# Designing a nanobody against a bacterial phosphoglycerate mutase

A histidine stands beside an aspartate in a loop of our target, phosphoglycerate mutase from a Flavobacteriales bacterium, possibly represented here by one domain. The site around it mixes acidic side chains with hydrophobic ones. Every structure and binding effect described here is computed, not measured.

Target sequence: MRWWFPYSFLVFAWIMGCSAAREVGAVSERTTVYVVRHAEKASNDLDAPLSPSGVVRADALAERLSDAGVQRVYASEVQRTQRTVAPLAERNGLSVEVVPALAIDDLVGRILREDRGRVVLVAGHDHTVPAIVQKLSGQAVEAIPAQVFDRLYKVVITADGTAEVTVSQYGAITP

Starting nanobody: EVQLVESGGGLVQAGGSLRLSCVASGIDVEKSWMAWYRQPPGNERDWVATILLERTFYADSVKGRFTVSRDNAKNTLYLQMNSLEPEDTATYYCWDTNDRIWGQGTLVTVSS

Backbone model:
């Protein structure tokens, strides 16, 4: 009887979990996309690595999104975007999916087709991040100045295709 | 001043081939991050292919049919287009990613 009571209460909580299925269903109907520019680079070389401050920023991104439940990670074909998201990808046991920087329609189409109901992280470039956000949400966002690396775009897309865009900062503040 | 001049467009029958050229000035094609785009009639520009150092990338719609390359001595980027389909009809543009410069475009028409 005493052991049955604890199990019986857990079963009732499980039945209450079925009553909360509407909340789980609503969460599964939302697609959340975090979009960032690559962190600070060490040089102007075409495939420059992250600078020391860029490495710190990549770690800050992983910390900022540690509880976000990121399930897919995308970056472009250069190492600085890949390295920016690598700490989070490693923390969550994910591979970084590479999509060429200029293949914005392919990236957005893949997210909307394959990642519906999931939480996604994307690292792009100062000129591609606004376009990615625009194509995901239908909302224009401001250009990213050359020295700004701290913006975190959050795009939440509901099943009917409506979207909300919020912009916040993470890591060390840039001008 | 960076300039990109595309050429090699024209009328071709389905199944045919064309090679487009993009002659660059003001940049070194060997050390650039360049791409081809196309704009079908009445549509927006679509990404076609990218070349970055020794790496090339292609849109799914052209994979296996199109090849991007360069001739460093002529400072020229090429797009070899094989097995052309009517859906490949577009104005094709060369793009320099770092300088964010477009060429003037060259029209490709693929007839059935």
């Amino acid at each position: 009887m005493r052991w049955w009571f604890p199990y019986s209460f857990l079963v009732f909580a499980w039945i209450m979990g079925c009553s909360a299925a509407r909340e789980v269903g609503a969460v599964s109907e939302r697609t959340t996309v975090y979009v960032v520019r690559h962190a600070e680079k060490a040089s102007n070389d075409l495939d420059a690595p992250l600078s020391p401050s860029g490495v710190v920023r990549a770690d800050a991104l992983a910390e900022r999104l540690s509880d976000a439940g990121v399930q897919r990670v995308y970056a472009s074909e250069v190492q600085r975007t890949q390295r920016t998201v690598a700490p989070l990808a490693e923390r969550n046991g994910l591979s970084v999916e590479v999509v060429p920087a200029l293949a914005i329609d392919d990236l957005v189409g893949r997210i909307l087709r394959e990642d519906r109901g999931r939480v996604v992280l994307v690292a792009g470039h100062d000129h591609t991040v606004p376009a990615i956000v625009q194509k995901l949400s239908g909302q224009a966002v401001e250009a990213i100045p050359a020295q700004v690396f701290d913006r975190l775009y959050k795009v939440v897309i509901t099943a009917d295709g409506t979207a909300e865009v919020t912009v916040s900062q993470y890591g060390a503040i840039t001008p | 001043e960076v300039q990109l001049v595309e050429s090699g467009g024209g009328l071709v029958q389905a199944g045919g081939s064309l090679r487009l050229s993009c002659v660059a000035s003001g940049i070194d094609v060997e050390k650039s991050w360049m791409a081809w785009y196309r704009q079908p009639p009445g549509n927006e520009r679509d990404w076609v292919a990218t070349i970055l150092l020794e790496r090339t990338f292609y849109a799914d719609s052209v994979k296996g049919r199109f090849t991007v390359s360069r001739d460093n001595a002529k400072n020229t980027l090429y797009l070899q287009m094989n097995s052309l389909e009517p859906e490949d009809t577009a104005t094709y543009y060369c793009w320099d990613t770092n300088d964010r410069i477009w060429g003037q475009g060259t029209l490709v028409t693929v007839s059935s």

Numbering is sequential along each chain rather than by an antibody scheme. Mutations are always in the binder, and target residues are marked as such. Each design is built on and compared with the reference, the best design so far.

At the start, the binder's CDR loops meet the target through Trp33, Leu52, Leu53, Arg55, Phe57 and Arg100, while framework residues Tyr37 and Trp47 pack against target Leu102.

## Design 1: leucine in place of Arg55, lysine in place of Arg100

Problem: Is this pair expected to increase affinity?

Solution: No, a large decrease is expected. In the reference, Arg55 in CDR2 forms a salt bridge with target Asp47 and hydrogen-bonds to the backbone of target Glu77. Arg100 in CDR3 bridges to target Asp126, and hydrogen-bonds and packs with target His127. Leucine has no charge and lysine lacks arginine's flat tip, but no reliable pose emerges to show which matters.

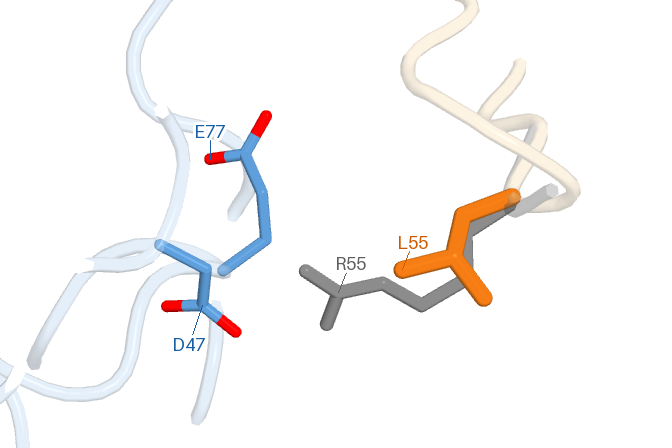
Leucine (orange) in place of Arg55 (gray), overlaid on the earlier pose with target Asp47 and Glu77 (blue). Dashes in these pictures mark polar contacts in a single prediction; the text follows the consensus of the predictions, so the two can differ.

## Design 2: proline in place of Arg100

Problem: After this mutation, does predicted binding go down?

Solution: No, it stays about level. Proline keeps none of arginine's hold on target Asp126 and His127, so the contacts do not explain this tolerance. The reference retains Arg100.

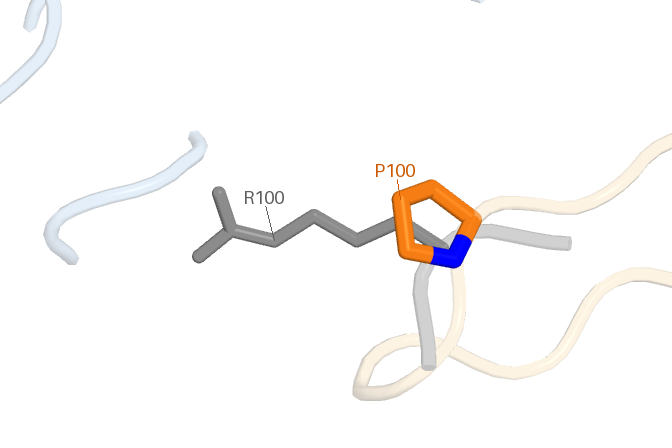
Proline in place of Arg100, with the old binder overlaid on the new pose.

## Design 3: tyrosine in place of Leu53, leucine in place of Arg55

Problem: Briefly, what do these mutations do to predicted binding?

Solution: They impair it greatly. In CDR2, tyrosine packs against target Leu46 as Leu53 does, but Leu55 only grazes target Glu77. Trp33 gains contacts with those same target residues. Losing arginine's salt bridge and backbone bond is a plausible cause, though tyrosine may contribute.

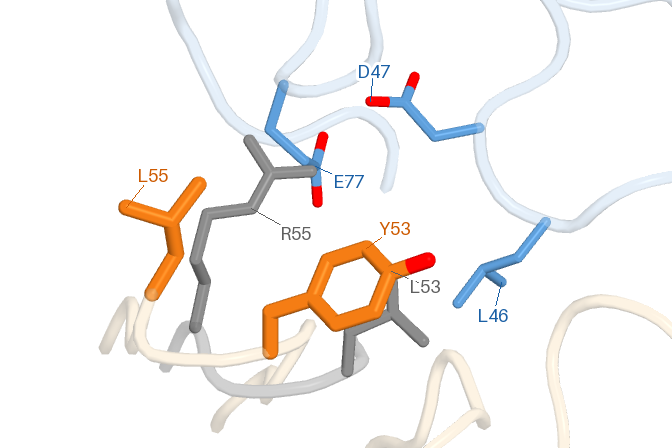
Tyrosine and leucine in place of Leu53 and Arg55, with target Leu46, Asp47 and Glu77.

## Design 4: phenylalanine in place of Trp33, aspartate in place of Phe57

Problem: Should we expect higher affinity from this pair?

Solution: No, expect a steep drop, with no dependable pose. Trp33 in CDR1 normally lies against target Glu77, Val78, Ala101 and His125, and Phe57 in CDR2 against target Glu77 and Pro100. Shrinking one ring and replacing the other with an acid near glutamate could each be costly.

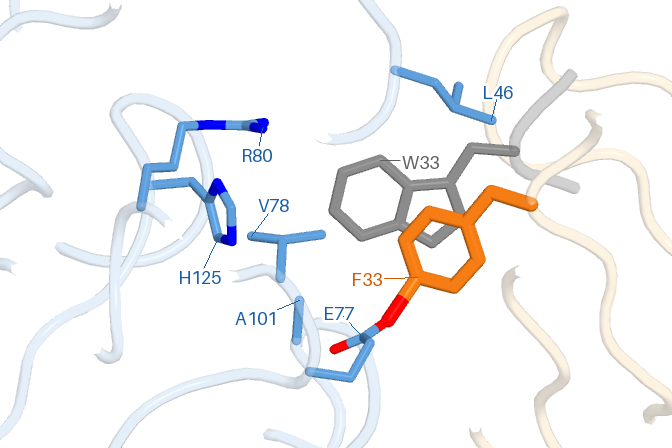
Phenylalanine in place of Trp33, with target residues including Glu77, Val78, Ala101 and His125.

## Design 5: proline in place of Ser32, phenylalanine in place of Leu53

Problem: Does modelled binding fall after these mutations?

Solution: Yes, sharply, and the pose becomes uncertain. In the reference, Ser32 in CDR1 brushes target Leu46 and Leu53 packs against it. Proline may strain the loop, or phenylalanine may crowd the contact.

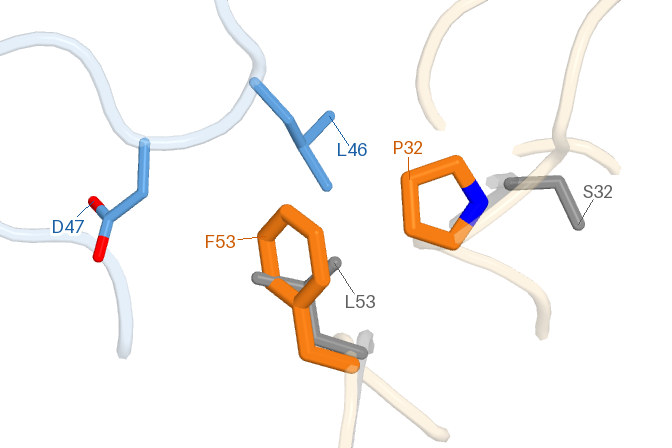
Proline and phenylalanine in place of Ser32 and Leu53, with target Leu46 and Asp47.

## Design 6: tryptophan in place of Leu53, glutamate in place of Arg100

Problem: In short, how does predicted binding respond?

Solution: It suffers badly. Tryptophan keeps the packing against target Leu46, and Trp33 and Leu52 pick up contacts. Glutamate, however, puts a negative charge near target Asp126 where a salt bridge was. Repulsion is a reasonable suspect, although neither mutation is tested alone.

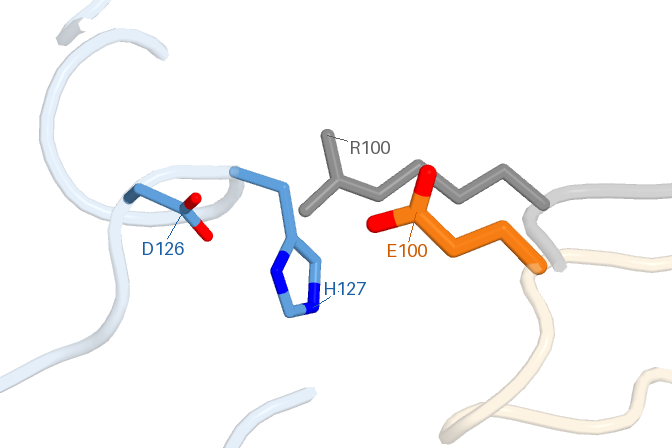
Glutamate in place of Arg100, with target Asp126 and His127.

## Design 7: tyrosine in place of Phe57

Problem: Is tyrosine here expected to increase affinity?

Solution: Yes, an increase is expected. The ring still packs against target Glu77 and Pro100. Its hydroxyl may suit this partly polar surface, but it makes no identified hydrogen bond, so the contacts leave the gain unexplained. This design becomes the reference.

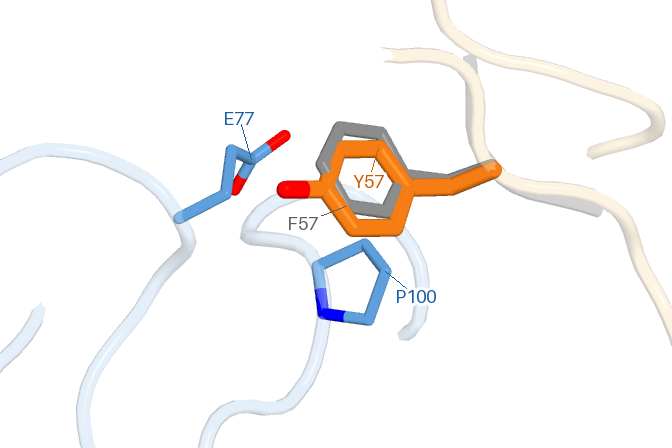
Tyrosine in place of Phe57, with target Glu77 and Pro100.

## Design 8: valine in place of Arg100

Problem: With valine here, does predicted binding go down?

Solution: Yes, a long way. Short and uncharged, valine loses the contacts with target Asp126 and His127. Yet proline loses them too and is tolerated, so that cannot be the whole explanation. Loop shape may matter.

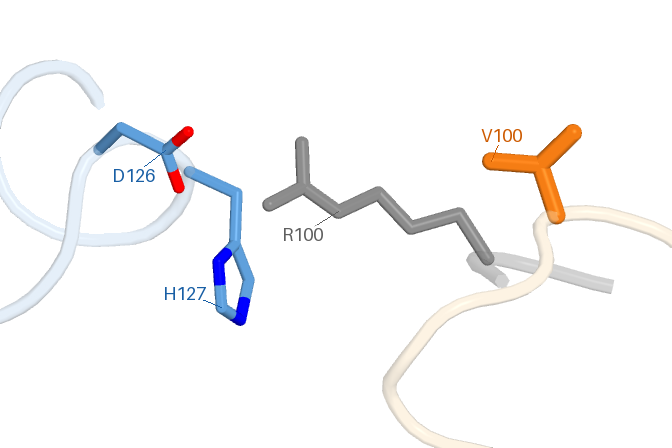
Valine in place of Arg100, with target Asp126 and His127.

## Design 9: tyrosine in place of Lys31

Problem: Briefly, what is the computed effect on binding?

Solution: Essentially none. Both side chains only skim target Leu46, suggesting that this CDR1 position lies at the rim of the interface. Lys31 stays.

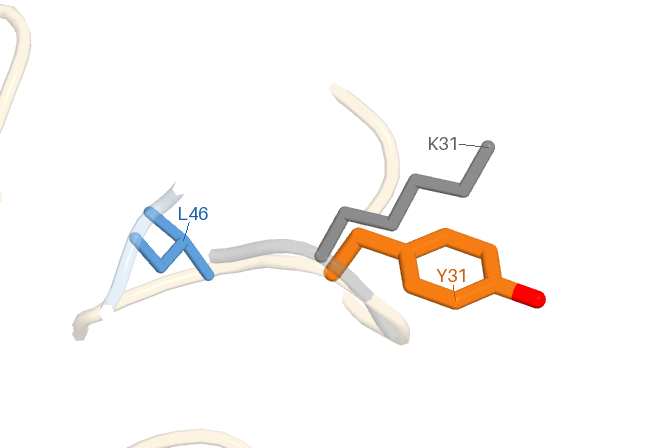
Tyrosine in place of Lys31, with target Leu46.

## Design 10: leucine in place of Trp33

Problem: Is leucine here expected to raise affinity?

Solution: No, a large decrease is expected, and no reliable pose remains. In the current reference, Trp33 hydrogen-bonds to target Glu77 as well as packing against it and target Val78, Ala101 and His125. Leucine is hydrophobic too, but probably too small to cover that surface, and its side chain cannot hydrogen-bond.

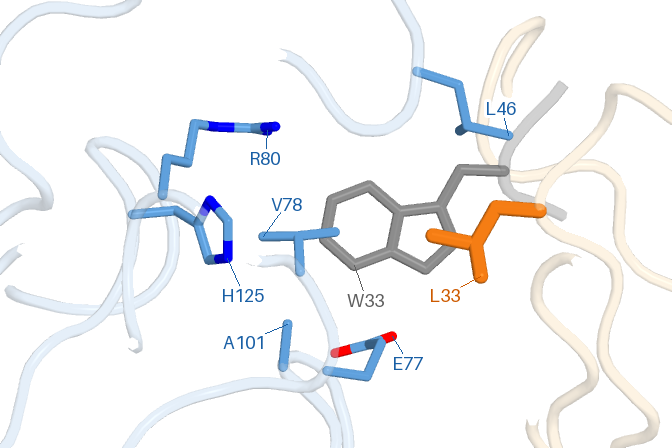
Leucine in place of Trp33, with target residues including Glu77, Val78, Ala101 and His125.

## Design 11: phenylalanine in place of Arg55, asparagine in place of Thr97

Problem: After these mutations, does predicted binding decline?

Solution: Yes, it declines. Thr97 in CDR3 only brushes target Leu102 and His127, whereas asparagine packs against the former and hydrogen-bonds to the latter. Phenylalanine, though, keeps no lasting contact, and losing arginine's bonds to target Asp47 and Glu77 may outweigh those additions.

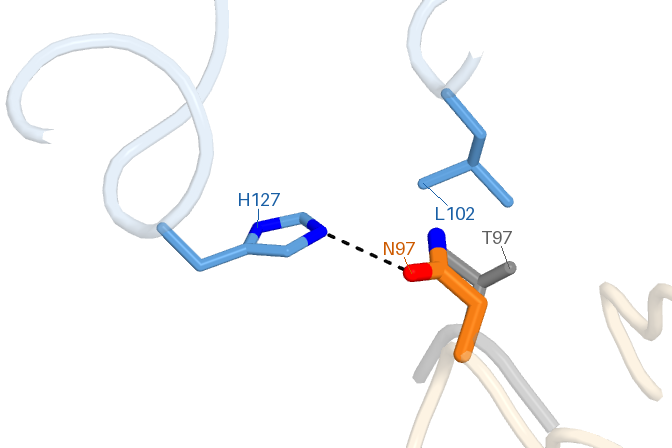
Asparagine in place of Thr97, with target Leu102 and His127.

## Design 12: phenylalanine in place of Trp33, glutamate in place of Arg100

Problem: How does modelled binding fare?

Solution: Much worse, with no trustworthy pose. Phenylalanine lacks tryptophan's breadth and its hydrogen-bond donor for target Glu77, while glutamate reverses the charge facing target Asp126. Either could be responsible.

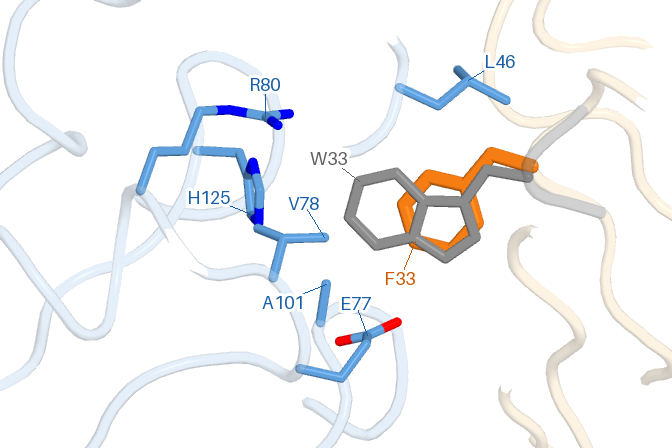
Phenylalanine in place of Trp33, with target residues including Glu77, Val78, Ala101 and His125.

## Design 13: aspartate in place of Thr97, asparagine in place of Asp99

Problem: Is this pair expected to increase affinity?

Solution: Yes, an increase is expected. Aspartate turns threonine's glancing touch on target His127 into packing and a hydrogen bond, a natural role for a carboxylate beside histidine. Position 99, also in CDR3, has no lasting target contact before or after, but removing its charge may offset the new acid. The credit is shared, and both mutations join Tyr57 in the reference.

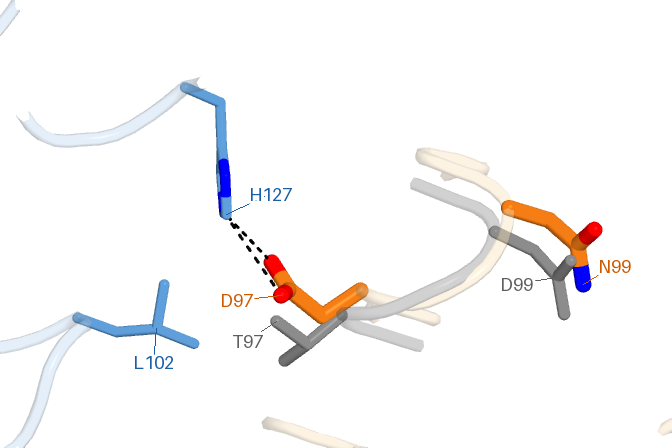
Aspartate and asparagine in place of Thr97 and Asp99, with target Leu102 and His127.

## Design 14: tyrosine in place of Leu53, alanine in place of Arg100

Problem: Does predicted binding go down after these mutations?

Solution: Yes, severely. Tyrosine keeps the packing against target Leu46 and adds a hydrogen bond to its backbone, while alanine gives up target Asp126 and His127. Either mutation may carry the cost, and an extra hydrogen bond evidently guarantees nothing.

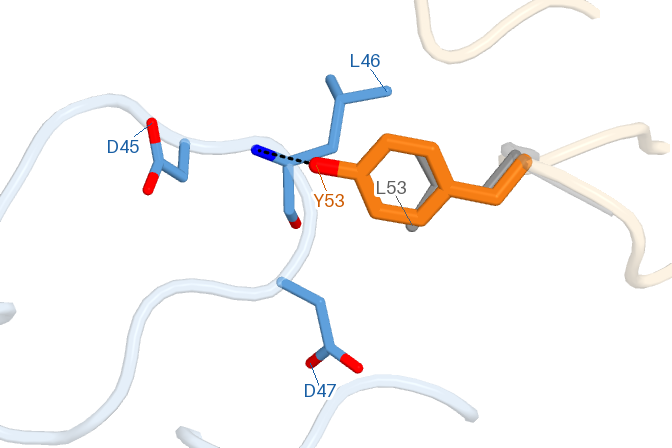
Tyrosine in place of Leu53, with target Asp45, Leu46 and Asp47.

## Design 15: histidine in place of Leu52

Problem: Briefly, what does histidine here do to predicted binding?

Solution: It impairs it greatly. Leu52 in CDR2 packs against target Leu46, but histidine makes no steady contact and the binder adopts a different pose. The polar ring seems a poor partner for this hydrophobic spot.

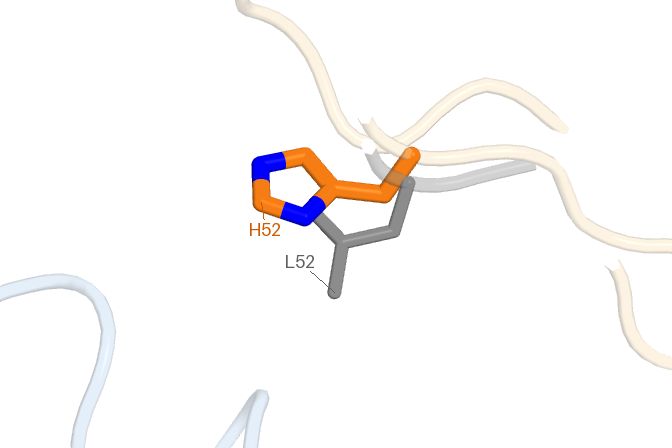
Histidine in place of Leu52, with the old binder overlaid on the new pose.

## Design 16: phenylalanine in place of Lys31

Problem: Should we expect phenylalanine here to raise affinity?

Solution: No, little change is expected. Like lysine and tyrosine, it only skims target Leu46. A salt bridge appears elsewhere, between binder Glu44 and target Lys135, without evident benefit. Lys31 stays.

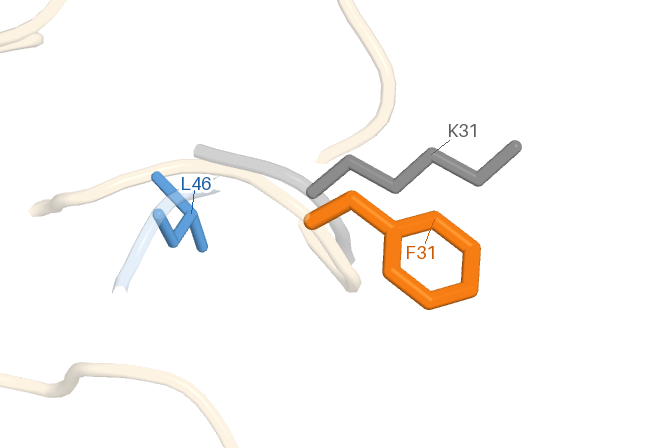
Phenylalanine in place of Lys31, with target Leu46.

## Design 17: tyrosine in place of Ser32, threonine in place of Trp95

Problem: After these mutations, does computed binding fall?

Solution: Yes, steeply, and the pose becomes unreliable. In the reference, Ser32 grazes target Leu46 and Trp95 in CDR3 grazes target Leu102. Such light contacts do not explain the loss, but these large changes in size may disturb the binder's own structure.

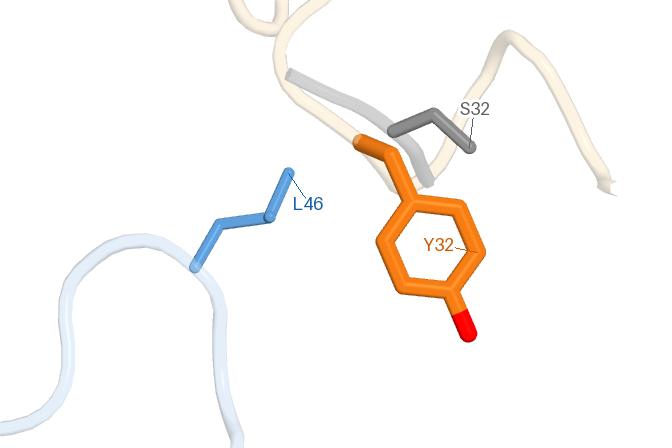
Tyrosine in place of Ser32, overlaid on the earlier pose with target Leu46.

## The final design

Design 13 is the best overall, carrying tyrosine in place of Phe57, aspartate in place of Thr97 and asparagine in place of Asp99. Its predicted binding is far better than the starting nanobody's, and its interface is modelled with confidence.

Final sequence: EVQLVESGGGLVQAGGSLRLSCVASGIDVEKSWMAWYRQPPGNERDWVATILLERTYYADSVKGRFTVSRDNAKNTLYLQMNSLEPEDTATYYCWDDNNRIWGQGTLVTVSS

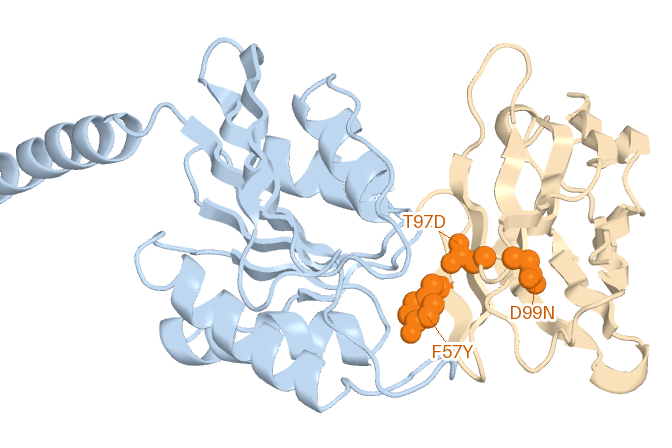
The final complex, with the target pale blue, the binder pale orange and the mutated side chains as orange spheres.

## What this target wants from a binder

The predictions favor hydrophobic packing combined with well-placed charges. Tryptophan at binder position 33 covers target Val78, Ala101 and His125, leucines at 52 and 53 meet target Leu46, and tyrosine at 57 lies against target Glu77 and Pro100. Framework Tyr37 and Trp47 pack against target Leu102, though neither is varied here.

The favored charges are arginine at 55 for target Asp47, arginine at 100 for target Asp126, and aspartate at 97 for target His127, accompanied by asparagine at 99. Position 31 accepts aromatic rings without gain.

The predictions argue against leucine at 33, histidine at 52 and valine at 100, although proline at 100 is tolerated in the starting background. They also disfavor removing Arg55, enlarging Leu53, shrinking Trp33 to phenylalanine, altering Ser32 or Trp95, and placing acids at 57 or 100, but those warnings rest only on paired mutations.